Researcher: The surface this nanobody covers is a stretch of strands and the N-terminal tail of a DUF6156 family protein from Gammaproteobacteria.

The target sequence is: MNQEPSLIRRHFVSYSGIKLPLKLVNELTEDGLHNRNTFYRGYFDDQDRLLICQKIVYGEVESEHRYRYDDSGALRHVLIIEDDEERELEF

The starting nanobody is: EVQLVESGGGVVQPGGSLRLSCVASRINLRLFLTAWYRQTPGNQRDWLATIISPLVIYYADSVKGRFTVSRDNAKNTVYLQMNSLRPEDTALYYCRDISGDYWGQGTLVTVSS

The predicted pose of the binder on its target:
Amino acid sequence: MNQEPSLIRRHFVSYSGIKLPLKLVNELTEDGLHNRNTFYRGYFDDQDRLLICQKIVYGEVESEHRYRYDDSGALRHVLIIEDDEERELEF
Amino acid sequence: EVQLVESGGGVVQPGGSLRLSCVASRINLRLFLTAWYRQTPGNQRDWLATIISPLVIYYADSVKGRFTVSRDNAKNTVYLQMNSLRPEDTALYYCRDISGDYWGQGTLVTVSS
């Protein structure tokens, strides 16, 4: 069977640590978003792996990470998009 | 209301190729998480492909190997390259911006012998 991938959108106050993929923390409900100019929006696959991480500032995407994992779940590639520039990290 | 515009549809013989384009109808809507669908009259809309990044693209089994999705960042455009077209690929093709749940009006592809 082929089905459209399920991408789960969640929102967070911040991230913790210095590793990639970013570990998003302090999850927000929609009510919590009303009082915030800055927050993180994450898109997760059905294995709870972070695929896309966006920093939202005043309703705009200020920066974005896109993560690729290998079959074992190890992070192999990060595309970083910031100020219309792209850069890549390989692992 | 219509936020996306598909184009590139037309009539083609079996075995032929077409490239569809998807652009935002507004200049401030960036297409960064996009999917393609198709629909025939009286049927549900079928998912075809989703592009998450240049390296993470998902395809329905019915089109894998024949259809390819790509994105041109400079043009803010997502493409669906369709090769080895068959009569059963005849449908109205839609793109969707998943983050905002925006849809286009569709572009018609007819594959006829």

Numbering runs sequentially along each chain. What lies under the binder?

Modeller: The target offers E4 and P5 in its tail, a hydrophobic patch of L7, Y43 and I52, and strand residues including R66, R68, H77 and E86. Every structure and binding effect here is computed rather than measured.

Researcher: Binder F32, in CDR1, rests against target R66 and makes a backbone hydrogen bond with it. Is F32W affinity-enhancing, affinity-reducing or affinity-neutral?

Modeller: Predicted to be neutral, so the starting design remains the running best. W32 only grazes R66. Binder R30 gains target I81 while binder L33 loses target L7, and these shifts may cancel out.

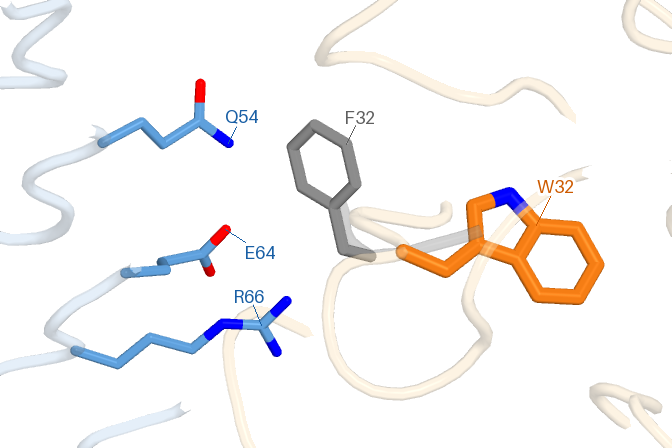
F32W near target Q54, E64 and R66, with the old side chain gray, the new one orange and target residues blue. These views use one predicted model apiece and draw its polar contacts as dashes; the text follows the consensus of the predictions, so the two can differ.

Researcher: Binder L33, in CDR1, touches target L7, Y43 and I52, while S99, in CDR3, makes a backbone hydrogen bond with target R9. Does L33V+S99L tend to improve or spoil binding?

Modeller: It improves predicted binding greatly and becomes the running best. V33 keeps only L7, and L99 settles against Y43. Binder R30 gains contact with target I81 and hydrogen bonds to R66 and D84. Leucine probably suits the hydrophobic patch better than serine, but neither change can take sole credit.

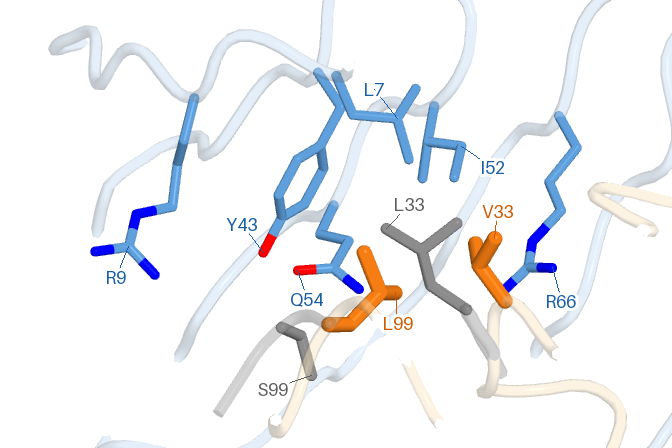
L33V+S99L among target L7, R9, Y43 and I52.

Researcher: Besides those contacts, binder R30 in CDR1 forms a salt bridge with target E86. Does R30D reduce affinity?

Modeller: Yes, predicted affinity falls sharply, and no reliable binding pose emerges. Aspartate would bring negative charge toward target D84 and E86, probably replacing attraction with repulsion.

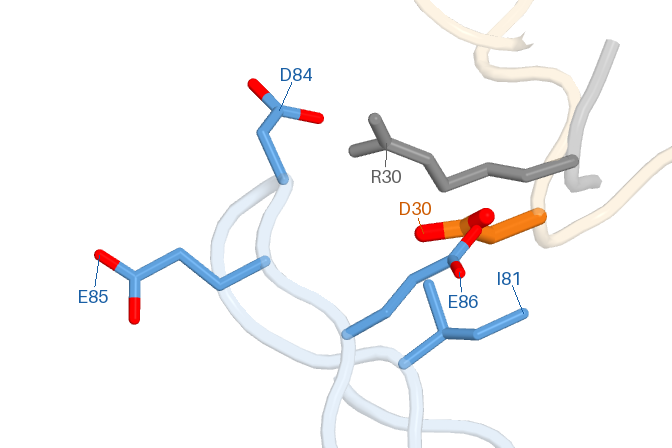
R30D laid onto the earlier design's pose, near target I81, D84 and E86.

Researcher: Binder Y59, in CDR2, hydrogen-bonds backbone to backbone with target M1. R96, in CDR3, only brushes target E4 in this model. How would you categorise Y59W+R96W?

Modeller: Strongly affinity-reducing, by prediction. W59 loses the M1 bond and just grazes target N2, W96 hardly meets E4, and binder V33 loses target L7. Removing a positive charge near E4 may contribute, though this variant cannot separate the two changes.

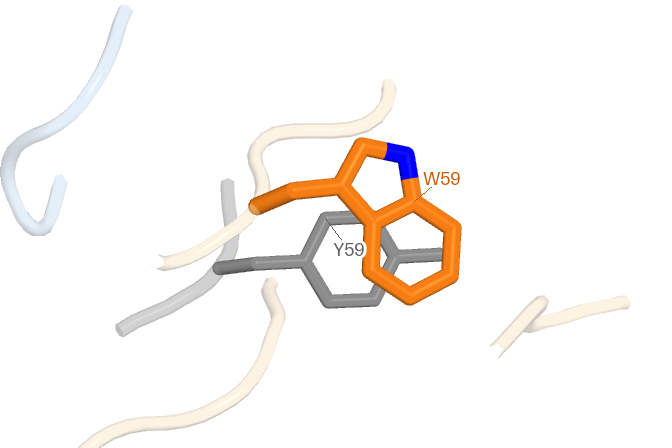
Y59W, with no target residue close enough to be drawn.

Researcher: Binder L55, in CDR2, lies against target R68 and H77. Does L55F help or harm binding?

Modeller: It is predicted to help, and joins the running best. F55 keeps both neighbours and reaches target L79. The broad, flat ring probably covers more of this surface, and aromatic rings generally sit well against arginine and histidine.

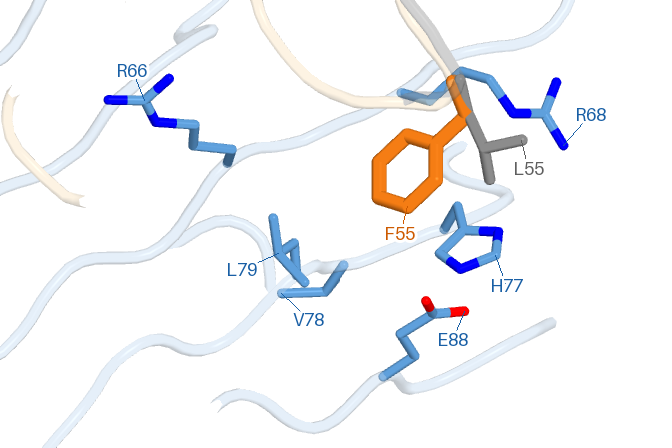
L55F beside target R68, H77 and L79.

Researcher: Binder I52, in CDR2, touches the target's own I52 and makes a backbone hydrogen bond with target R66. Does I52R lower affinity?

Modeller: Yes, computed affinity drops steeply, and the pose shifts. R52 lies against target P5 and L7, hydrogen-bonding to the P5 backbone. Binder W47 and T50 gain contacts with the tail, but F32 and S53 lose target R66, and R30 loses target I81. A charged side chain seems ill suited to this hydrophobic spot.

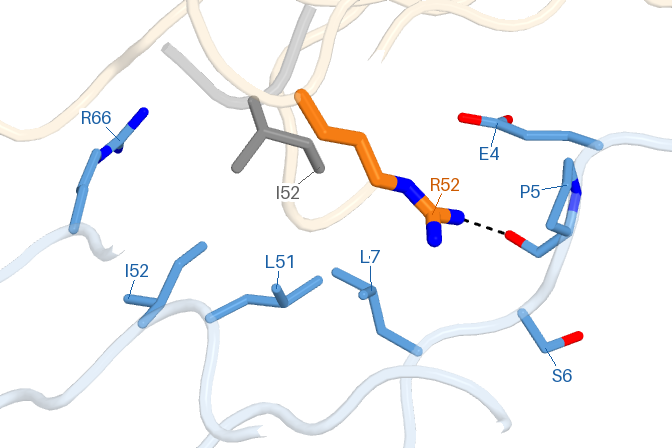
I52R near target P5, L7, I52 and R66.

Researcher: Binder F55 covers target R68, H77 and L79. Which category does F55R fall into?

Modeller: Affinity-reducing in the predictions. R55 keeps H77 and forms salt bridges with target E88 and E90, but it loses L79 and sits near the positive R68. The bridges apparently cannot repay the lost ring and the repulsion.

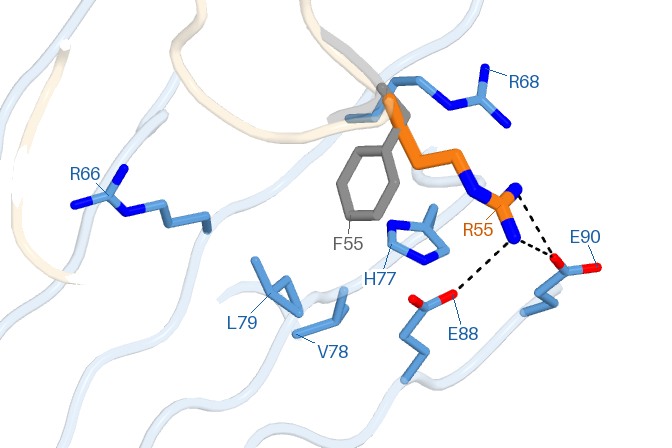
F55R among target R68, H77, L79, E88 and E90.

Researcher: In the running best, binder L99 contacts target Y43 and I52. Does L99D improve binding or spoil it?

Modeller: It is expected to spoil it badly. D99 forms a salt bridge with target R9 and hydrogen-bonds to Y43, but gives up target I52. Binder I98 picks up target L7, while binder R71 loses its salt bridge to target E86. Hydrophobic cover seems worth more here than new polar bonds.

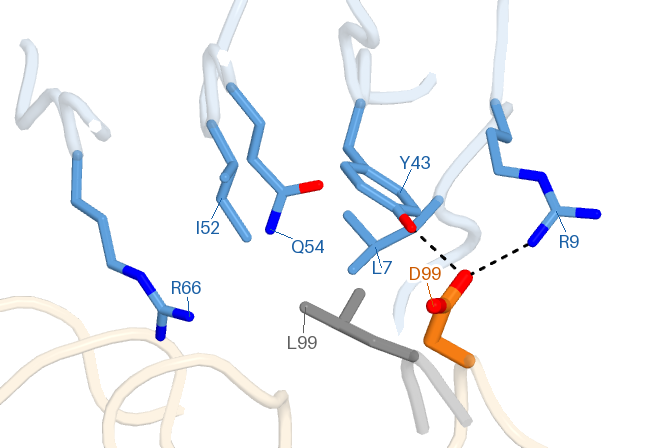
L99D near target R9, Y43 and I52.

Researcher: Binder F32 now has just its backbone hydrogen bond with target R66. Does F32E weaken binding?

Modeller: No, predicted affinity seems steady, and the running best keeps F32. E32 retains that bond, although binder R30 loses its own to R66 and F55 loses target R68 and L79. Since tryptophan was also tolerated, this side chain probably matters little.

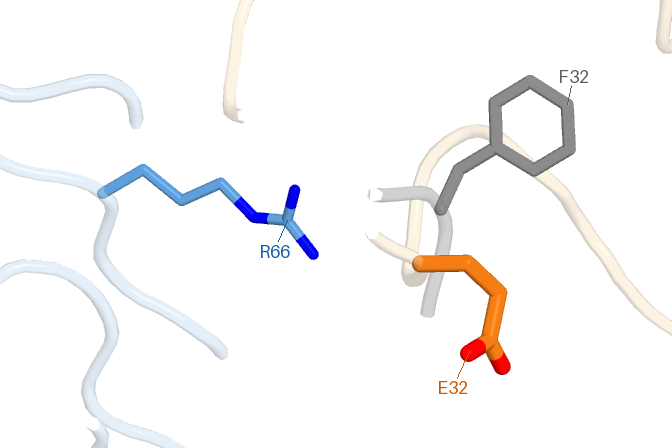
F32E beside target R66.

Researcher: Binder R96 forms a salt bridge with target E4 in the current model. How would you classify R96L?

Modeller: The predictions make it strongly affinity-reducing. L96 finds no lasting partner on the target, and binder F55 loses target L79. Leucine cannot pair with E4, so this variant and the earlier one containing R96W both suggest that the charge matters.

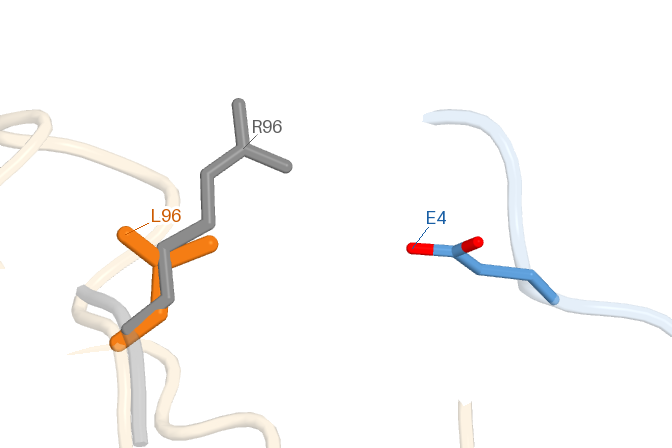
R96L near target E4.

Researcher: Binder R30 touches target I81 and makes a backbone hydrogen bond with R66, while L99 sits on target Y43 and I52. Does R30V+L99V help or hurt?

Modeller: It hurts predicted binding. V30 keeps the backbone bond and touches E86 instead of I81, and V99 holds only Y43. Binder I98 gains target L7, but S53 loses target R66. Both valines may be too short, though the blame cannot be divided.

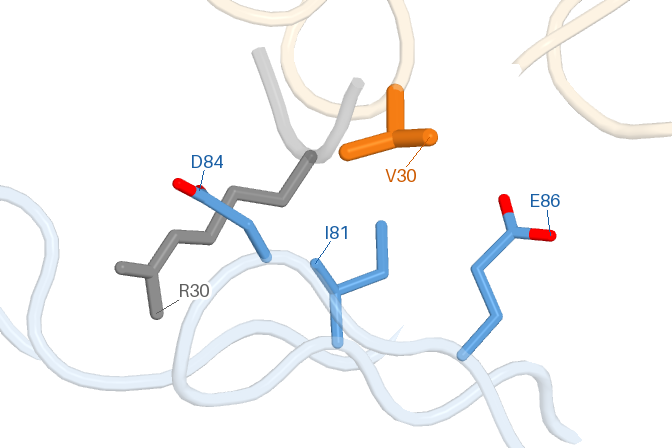
R30V near target I81, D84 and E86, with the old binder laid onto the new pose.

Researcher: Binder V56, in CDR2, rests on target R68. Does V56L reduce affinity?

Modeller: No, affinity is predicted to increase, and L56 enters the running best. It only skims target L51, Y67 and R68, so its contacts do not explain the gain.

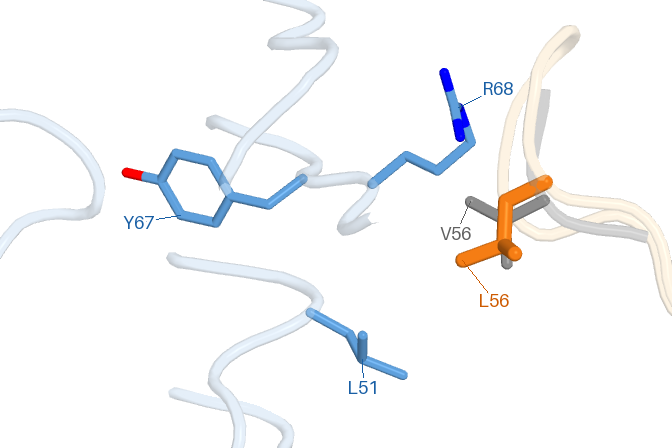
V56L near target L51, Y67 and R68.

Researcher: Binder L99 still covers target Y43 and I52. Is L99G enhancing, reducing or neutral?

Modeller: Heavily affinity-reducing, as modelled. G99 makes no stable contact. In CDR1, binder N28 loses its hydrogen bond to target D84, and R30 no longer lies against target I81 and E86. Removing the side chain probably uncovers the hydrophobic patch and may loosen the wider interface.

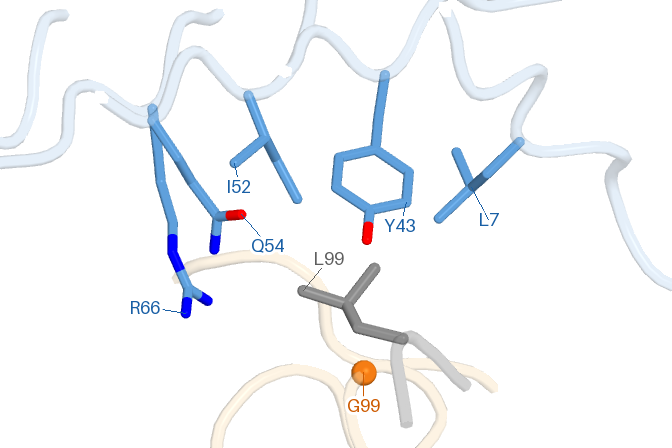
L99G beside target L7, Y43 and I52.

Researcher: Binder F55 now spans target R68, H77, V78, L79 and E88. Does going back with F55L improve or spoil binding?

Modeller: It tends to spoil predicted binding. L55 keeps only H77. Phenylalanine thus beats leucine with either valine or leucine at binder position 56, probably through its broader reach.

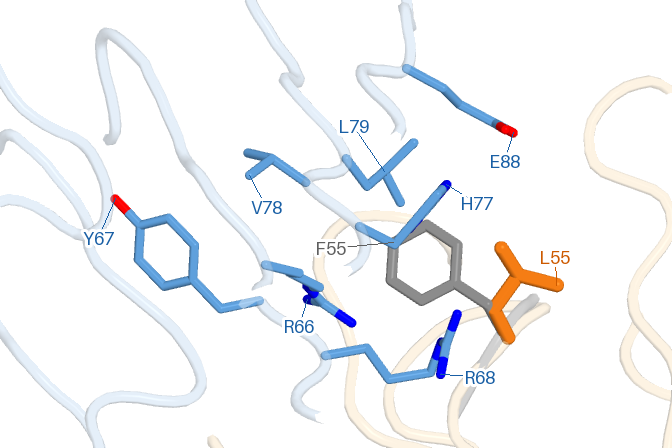
F55L near target R68, H77, V78, L79 and E88.

Researcher: Binder R30 engages target R66, I81, D84 and E86, and binder I52 meets target I52 and R66. Does R30K+I52K reduce affinity?

Modeller: Yes, predicted affinity falls a long way, with no dependable pose. Lysine keeps the charge at position 30 but lacks arginine's flat hydrogen-bonding group. At 52 it adds charge to a hydrophobic site, as I52R did. Either change could be responsible.

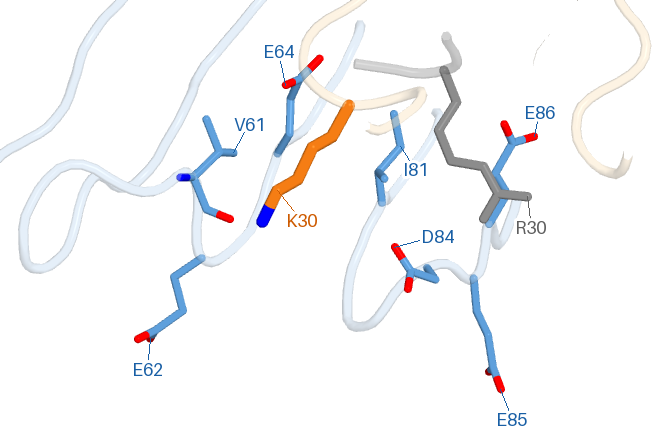
R30K laid onto the earlier design's pose, near target I81, D84 and E86.

Researcher: With binder I52 still against target I52 and bonded through its backbone to R66, how would you categorise I52D?

Modeller: Strongly affinity-reducing in the calculations, and no convincing pose is found. Since arginine also fared badly, this site probably needs a nonpolar side chain and resists charge of either sign.

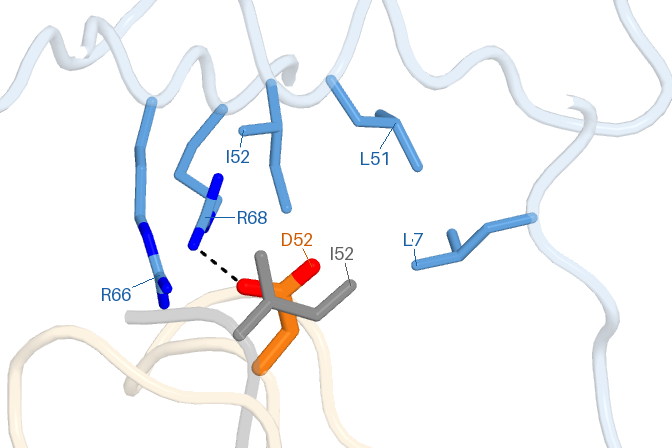
I52D near target L7, L51, I52 and R66.

Researcher: Which design is best overall?

Modeller: The one carrying L33V+L55F+V56L+S99L. Its predicted binding is far better than the starting design's, and its interface is modelled with confidence.

Its sequence is: EVQLVESGGGVVQPGGSLRLSCVASRINLRLFVTAWYRQTPGNQRDWLATIISPFLIYYADSVKGRFTVSRDNAKNTVYLQMNSLRPEDTALYYCRDILGDYWGQGTLVTVSS

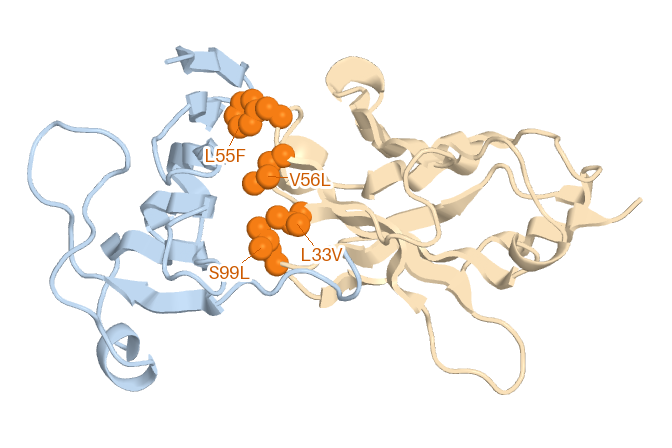
The whole final complex, with the target pale blue, the binder pale orange and side chains that differ from the start as orange spheres.

Researcher: What does this target want from a binder?

Modeller: The predictions favor hydrophobic cover over target Y43 and I52, supplied by binder L99 and I52, and an aromatic ring at binder 55 across target R68, H77 and L79. They also favor two binder arginines facing acidic residues: R30 toward target D84 and E86, and R96 toward target E4. Leucine is preferred to valine at binder 56 for unclear reasons, while V33 was never assessed separately. Binder 32 seems permissive, contributing a backbone bond to target R66.

The predictions argue against charge at binder 52, aspartate or glycine at 99, aspartate at 30, and giving up either the arginine at 96 or the ring at 55. At both 55 and 99, new salt bridges do not appear to make up for lost hydrophobic contact.